# Fitting a minibinder to a GntR-type domain

The surface covered by this binder has two neighbouring parts: a loop and helix near the target's N-terminus, and a later turn that leads into another helix. Together they offer positive charges, small polar groups and some nonpolar surface. The target is an HTH gntR-type domain-containing protein from Actinomycetes, and the binder is a helical miniprotein of 78 residues.

Target sequence: MEWDPLRSRWEQVHEVITARIRAGTYPPGQRIPSLLDIQAEFGIANVTARKVLVKLREDGLVVSPPGMGTFVVRELPPETD

Starting binder: SPLTQGEIDDFVEKLDAALQTYLRTGELDPEQVKALEKYVDYFAGMTEEEFAKALELTPEDGRLLYAIFRLAYRRLKQ

Nothing here was measured; every structure and outcome is computed. Each candidate is made from, and compared with, the best design so far, called the working design.

## Binder helices 1 and 4

Q: In the starting design, binder Asp9 on helix 1 has no assignable contacts, because the complex cannot be modelled with confidence. A candidate should be at least as good as the working design. Is D9V predicted to clear that bar?

A: No, it falls short. The placement remains uncertain with valine, so contacts cannot explain the decline. Asp9 stays.

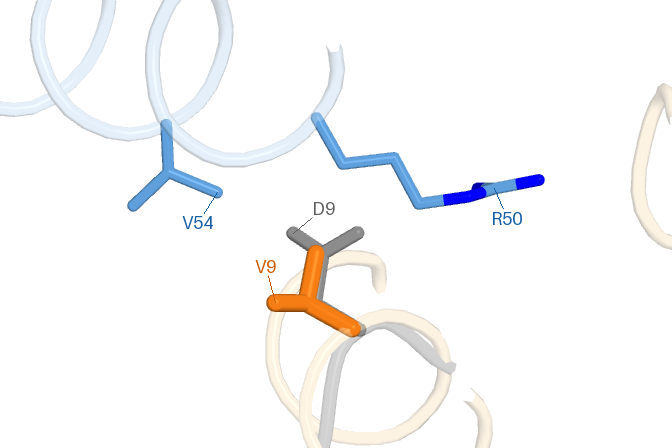
D9V near target Arg50 and Val54, with the old binder laid onto the new pose, the old side chain gray, the new one orange and target residues blue. Only one of the repeated predictions is pictured each time, with dashes for its possible hydrogen bonds; only those that persist from model to model count as bonds in the text.

Q: L65Y changes a leucine on binder helix 4, whose partners are likewise unknown. Is this candidate expected to bind worse?

A: No, better, and it becomes the working design. Tyr65 just grazes target Val47. Tyrosine keeps a nonpolar face while adding a hydroxyl, which may suit a mixed surface, but so faint a contact does not account for the gain.

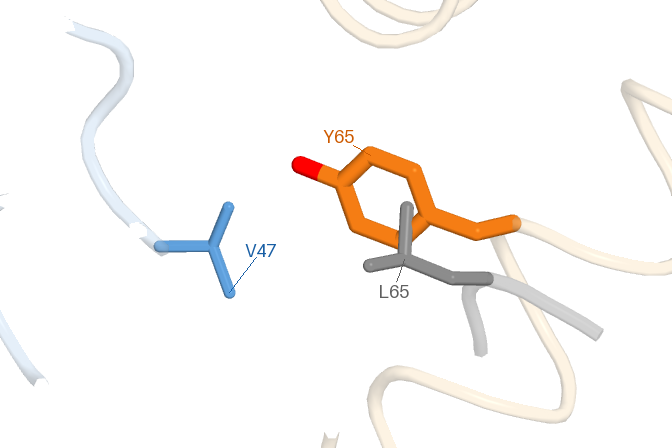
L65Y beside target Val47.

Q: E13D shortens binder Glu13, which rests against target Ile44 and Ala45 and hydrogen-bonds to Thr48 and the Ala45 backbone. Does the candidate show enhanced predicted affinity?

A: No, diminished. The binder no longer has a dependable placement. Aspartate keeps the charge but is one methylene shorter, so it probably cannot reach the same partners from this helix. Glu13 is retained.

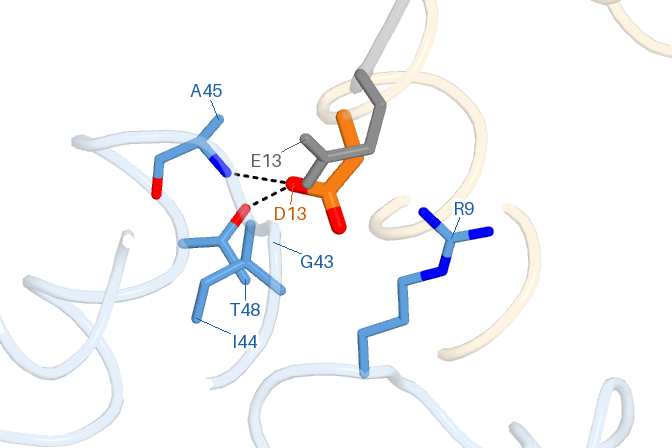
E13D with target Arg9, Gly43, Ile44, Ala45 and Thr48.

## Around target Val47 and Lys51

Q: V12E and L57F come together. Binder Val12 lightly brushes target Val47 and Thr48, while binder Leu57, in a loop, leans on Val47. Do the edits strengthen or weaken the modelled complex?

A: They strengthen it, and both are carried forward. Glu12 lies against target Val47, hydrogen-bonds to Thr48 and forms a salt bridge with Lys51. Binder Phe57 covers both Val47 and Lys51. Elsewhere, binder Asp16 gains contact with target Val47 and a hydrogen bond to the Asn46 backbone, and binder Glu56 meets target Trp10.

Lysine has a charged tip on a nonpolar stalk, so an acid and an aromatic ring plausibly complement different parts of it. Neither edit can be credited separately.

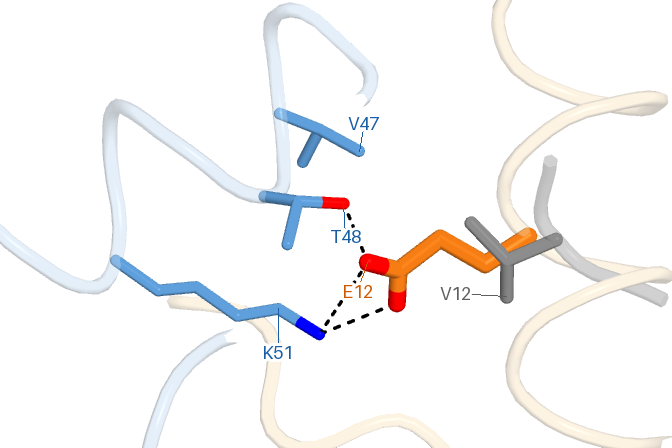
V12E with target Val47, Thr48 and Lys51.

## The rim and the binder's supporting helices

Q: K34A trims a lysine on binder helix 2 that has no persistent target contact. Up, down, or flat: predicted binding after the edit?

A: Flat. Alanine makes no lasting contact either, which suggests that this position matters little to the interface. The working design keeps Lys34.

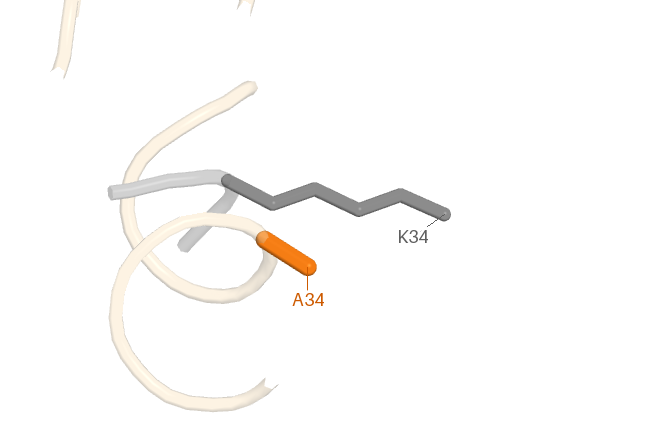
K34A, with no target residue near enough to draw.

Q: G6A adds a methyl group on binder helix 1, where glycine only skims target Pro5. Is the candidate predicted to be at least as good as the working design?

A: Yes, and it surpasses it, so Ala6 is adopted. The contact with Pro5 remains marginal and does not explain the gain. Alanine favors helical structure more than glycine does, so it may steady the helix that presents binder Asp9 and Glu12.

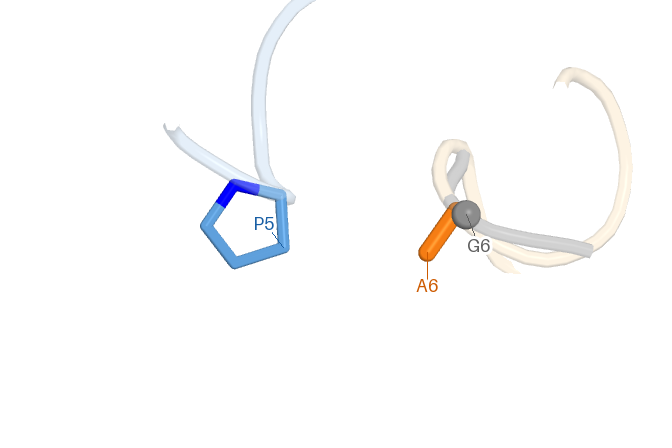
G6A beside target Pro5.

Q: L55A shrinks a leucine on binder helix 3 whose backbone hydrogen-bonds to target Lys51. Is the candidate expected to bind worse?

A: Yes, far worse, and Leu55 stays. The backbone bond survives, but binder Glu12 loses its contact with target Val47 and its hydrogen bond to Thr48. The leucine side chain may support the binder's shape, holding other residues where the target needs them.

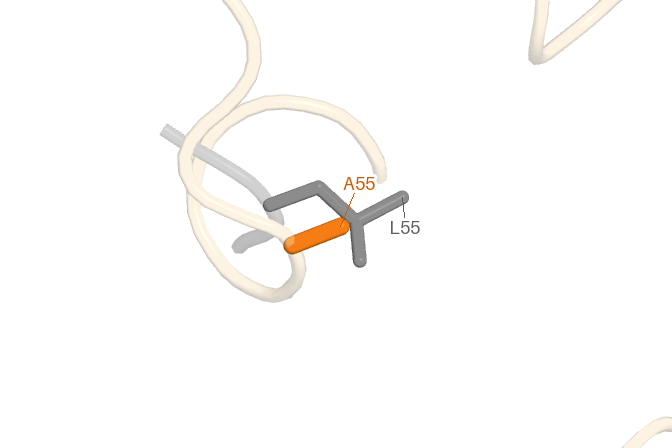
L55A, with no target residue within drawing range.

## Along binder helix 1

Q: D9W and E13V replace two binder acids. Asp9 now sits against target Ser8 and Arg9 and hydrogen-bonds to the Arg9 backbone. Glu13 makes only glancing contact with target Arg9, Gly43 and Ala45. Does the pair enhance computed affinity?

A: No, it greatly diminishes it, and neither edit is kept. No trustworthy arrangement of the complex emerges. Removing two negative charges near an arginine may be costly, though the effects of the two edits cannot be separated.

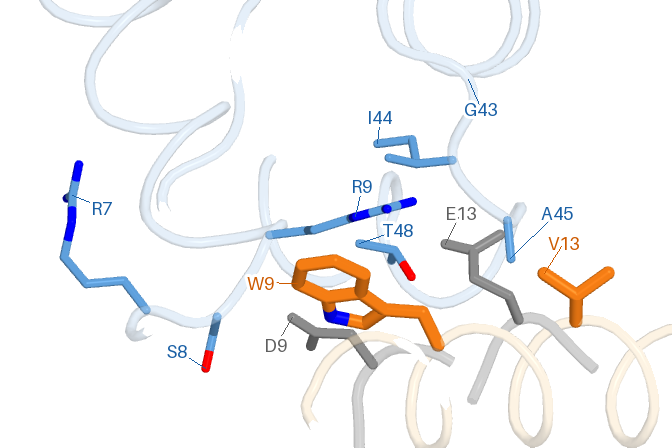
D9W and E13V with target Arg7 to Arg9, Gly43 to Ala45, and Thr48.

Q: Q5F replaces binder Gln5, which lies along target Leu6, Arg7 and Ser8. Does it strengthen or weaken the predicted complex?

A: It weakens it severely, so Gln5 remains. Phenylalanine touches the same loop residues, but binder Glu12 and Asp16 both lose target Val47, and Glu12 loses its hydrogen bond to target Thr48. Accommodating a rigid ring at one end of the helix may displace residues farther along it.

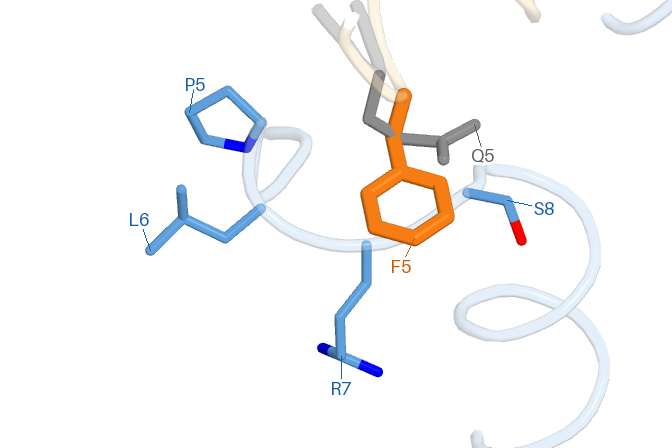
Q5F with target Pro5, Leu6, Arg7 and Ser8.

Q: L19Y alters binder Leu19, farther along helix 1, which makes no sustained contact with the target. Is computed binding up, down, or flat?

A: Up, by a large margin, and Tyr19 joins the working design. It has no sustained target contact either. However, binder Asp16 now nestles against target Asn46, and binder Asp61 against target Val47. The benefit therefore looks indirect, perhaps arising from a change in how helices 1 and 4 sit together.

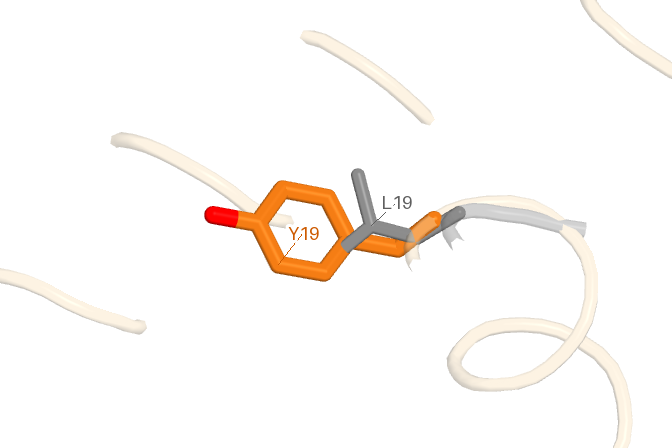
L19Y, with no target residue close enough to appear.

## The polar contacts from target Arg9 to Lys51

Q: D9L and D61L put leucine at two binder positions. Asp9 contacts target Ser8 and Arg9, hydrogen-bonding to the latter's backbone. Asp61 touches target Val47 and forms a salt bridge with Arg50. Is the candidate predicted to meet the standard of the working design?

A: No, it falls far short, and both aspartates stay. The model cannot place this binder reliably. Leucine branches much as aspartate does, but its side chain can form neither a hydrogen bond nor a salt bridge. Either loss, or both, could be responsible.

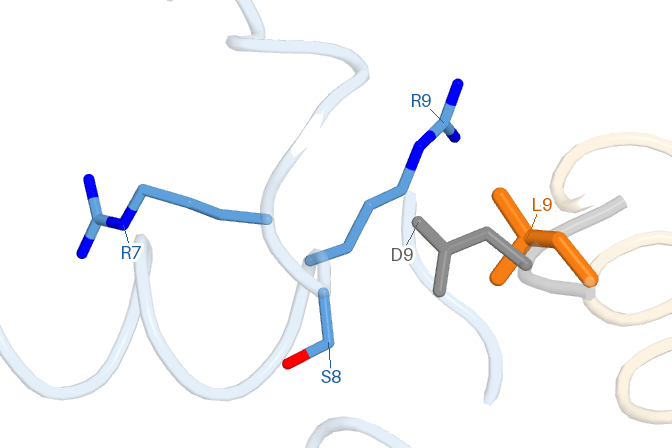
D9L with target Arg7, Ser8 and Arg9.

Q: D16N neutralizes binder Asp16, which fits against target Ala45, Asn46 and Val47 and hydrogen-bonds to the Asn46 backbone. Is modelled binding going to be worse?

A: Yes, much worse, and the edit is dropped. Asparagine still touches Ala45 and Val47 but loses both interactions with Asn46. Binder Tyr65 also loses the hydrogen bond it makes to target Arg50 in the working design.

Target Asn46 sits at the start of a helix, where exposed backbone NH groups tend to welcome a negative charge. A neutral amide of similar size is probably a poorer partner.

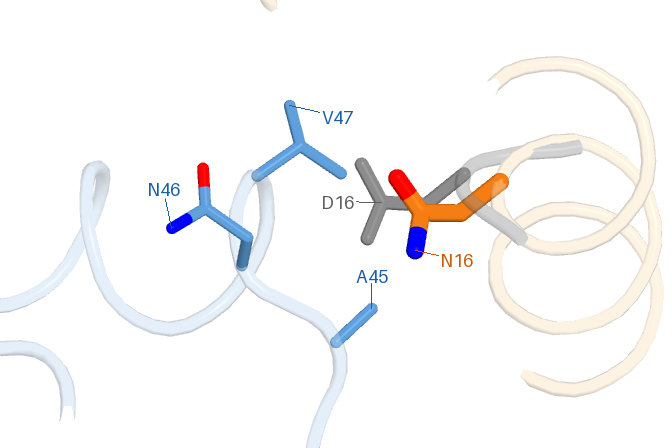
D16N with target Ala45, Asn46 and Val47.

Q: Q5L is paired with E12Y. Binder Gln5 lines target Leu6, Arg7 and Ser8, while binder Glu12 touches target Val47, hydrogen-bonds to Thr48 and pairs with the charge of Lys51. Is predicted affinity enhanced?

A: No, sharply diminished, and the working design is unchanged. The binder's position becomes uncertain. Tyrosine is bulky and cannot replace the salt bridge, which offers one explanation, but the edit at position 5 may also contribute.

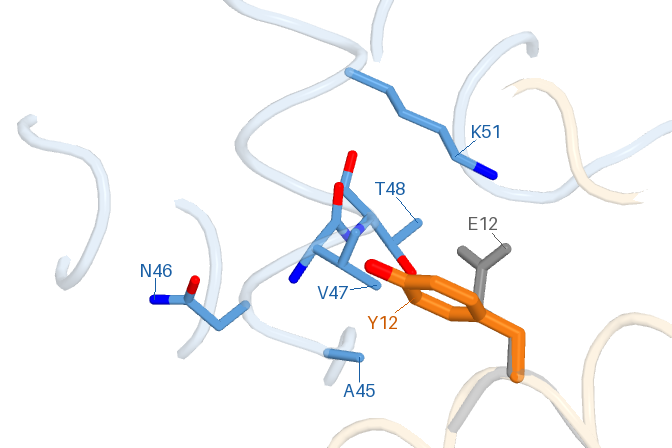
E12Y, with the candidate laid onto the earlier design's pose, beside target Ala45 to Thr48 and Lys51.

Q: D9Y puts an aromatic ring where binder Asp9 meets target Ser8 and Arg9 and bonds to the Arg9 backbone. Does it strengthen or weaken the computed complex?

A: It does neither, so Asp9 is kept. Tyr9 rests on target Arg9 and Thr48 and hydrogen-bonds to the Ala45 backbone. Binder Glu56 gains a hydrogen bond to target Ser8, while binder Gln5 leaves target Leu6, Arg7 and Ser8.

The new interactions seem to offset the lost ones. Position 9 apparently does not require a charge if its side chain can find other partners.

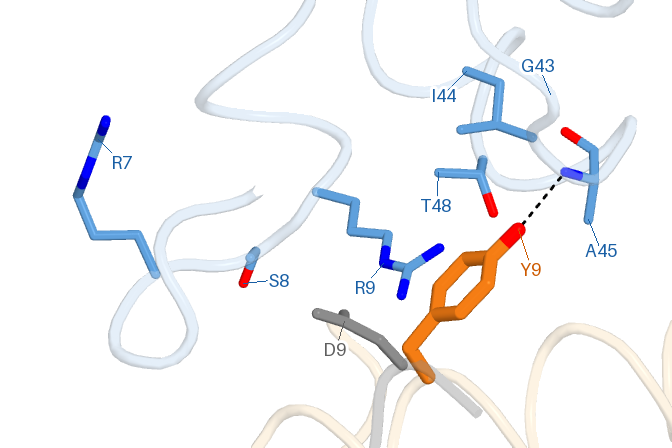
D9Y with target Arg7 to Arg9, Gly43 to Ala45, and Thr48.

Q: D16T replaces the binder aspartate that touches target Ala45 through Val47 and bonds to the Asn46 backbone. Up, down, or flat: expected binding after this edit?

A: Down, steeply, and Asp16 stays. No convincing placement is found. Threonine is uncharged, has less reach and is branched close to the backbone. Taken with the asparagine result, this suggests that the site favors a carboxylate over a merely polar group.

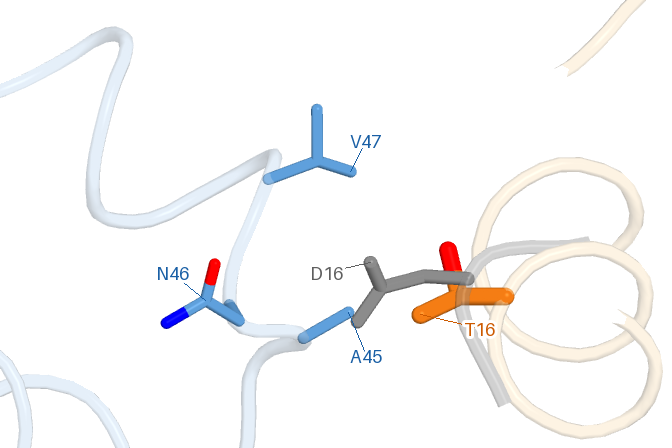
D16T with target Ala45, Asn46 and Val47.

## The flanks of the interface

Q: F57E puts an acid in the binder loop where Phe57 lies over target Val47 and Lys51. Is the candidate predicted to at least match the working design?

A: No, it misses by a wide margin, and Phe57 is retained. The complex is too uncertain for contacts to be read. Although glutamate could in principle pair with the lysine, binder Glu12 already does so. The edit probably sacrifices nonpolar cover for target Val47 while crowding negative charges together.

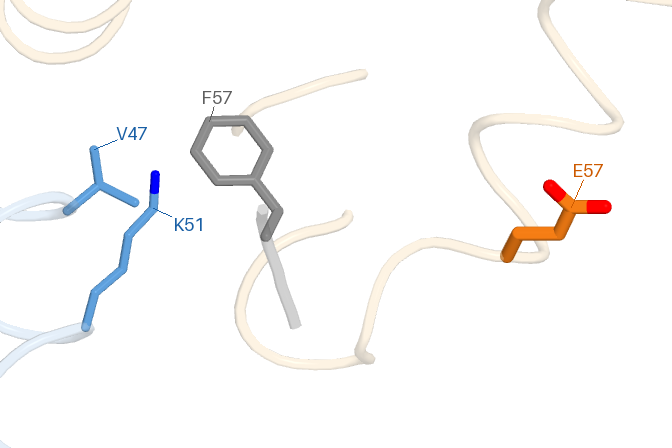
F57E, with the candidate laid onto the earlier design's pose, beside target Val47 and Lys51.

Q: Q5I comes with L55R. Binder Gln5 runs along target Leu6 to Ser8, and the backbone of binder Leu55 bonds to target Lys51. Is this candidate expected to bind worse?

A: Yes, far worse, and neither edit is adopted. The binder has no well-defined position. Arginine might disturb the support that leucine seems to give, or repel target Lys51, while isoleucine removes a polar group beside the target loop. The pair does not reveal which matters more.

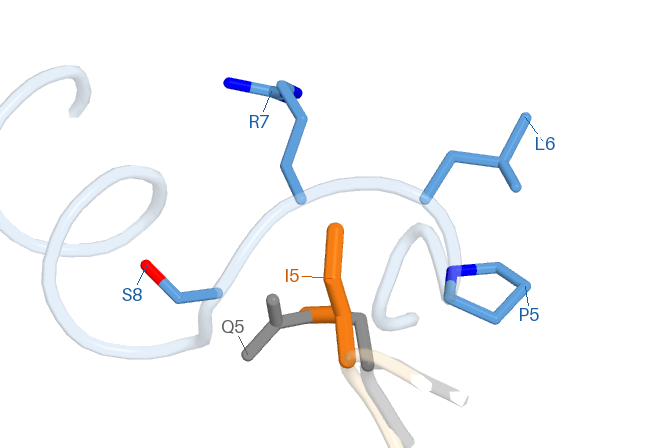
Q5I with target Pro5, Leu6, Arg7 and Ser8.

## The whole interface

The best design carries G6A, V12E, L19Y, L57F and L65Y. It is predicted to bind far better than the starting design, and its interface is modelled with confidence.

Final binder: SPLTQAEIDDFEEKLDAAYQTYLRTGELDPEQVKALEKYVDYFAGMTEEEFAKALEFTPEDGRLYYAIFRLAYRRLKQ

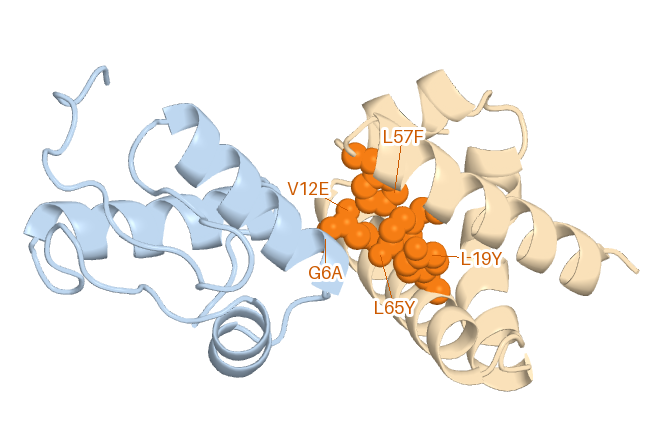
The final complex, with the target pale blue, the binder pale orange and side chains that differ from the start as orange spheres.

The predictions favor a binder that surrounds target Val47 and supplies acids to the polar groups nearby. On helix 1, binder Glu12 engages target Thr48 and Lys51, Glu13 forms a salt bridge with target Arg9, and Asp16 bonds to the backbone of target Asn46, a residue that binder Gln20 also touches. Binder Asp9 bonds to the target Arg9 backbone, though tyrosine does about as well there, and Gln5 lines the target's N-terminal loop.

Beyond that helix, the favored arrangement has an aromatic ring at binder position 57 over target Val47 and Lys51, with binder Asp61 and Tyr65 each reaching target Val47 and Arg50. Binder Glu56 bonds to target Trp10, although it lies near the like charge of target Glu11. Binder Ala6, Tyr19 and Leu55 are also favored, probably for structural support.

The predictions argue against shortening binder Glu13, neutralizing Asp16, making position 57 acidic, trimming Leu55 or placing phenylalanine at position 5. Candidates that trade interface acids for purely nonpolar side chains also fare poorly, though most carry paired edits. An edit is best judged across the whole modelled interface, because it can keep its own contacts while disturbing others some distance away.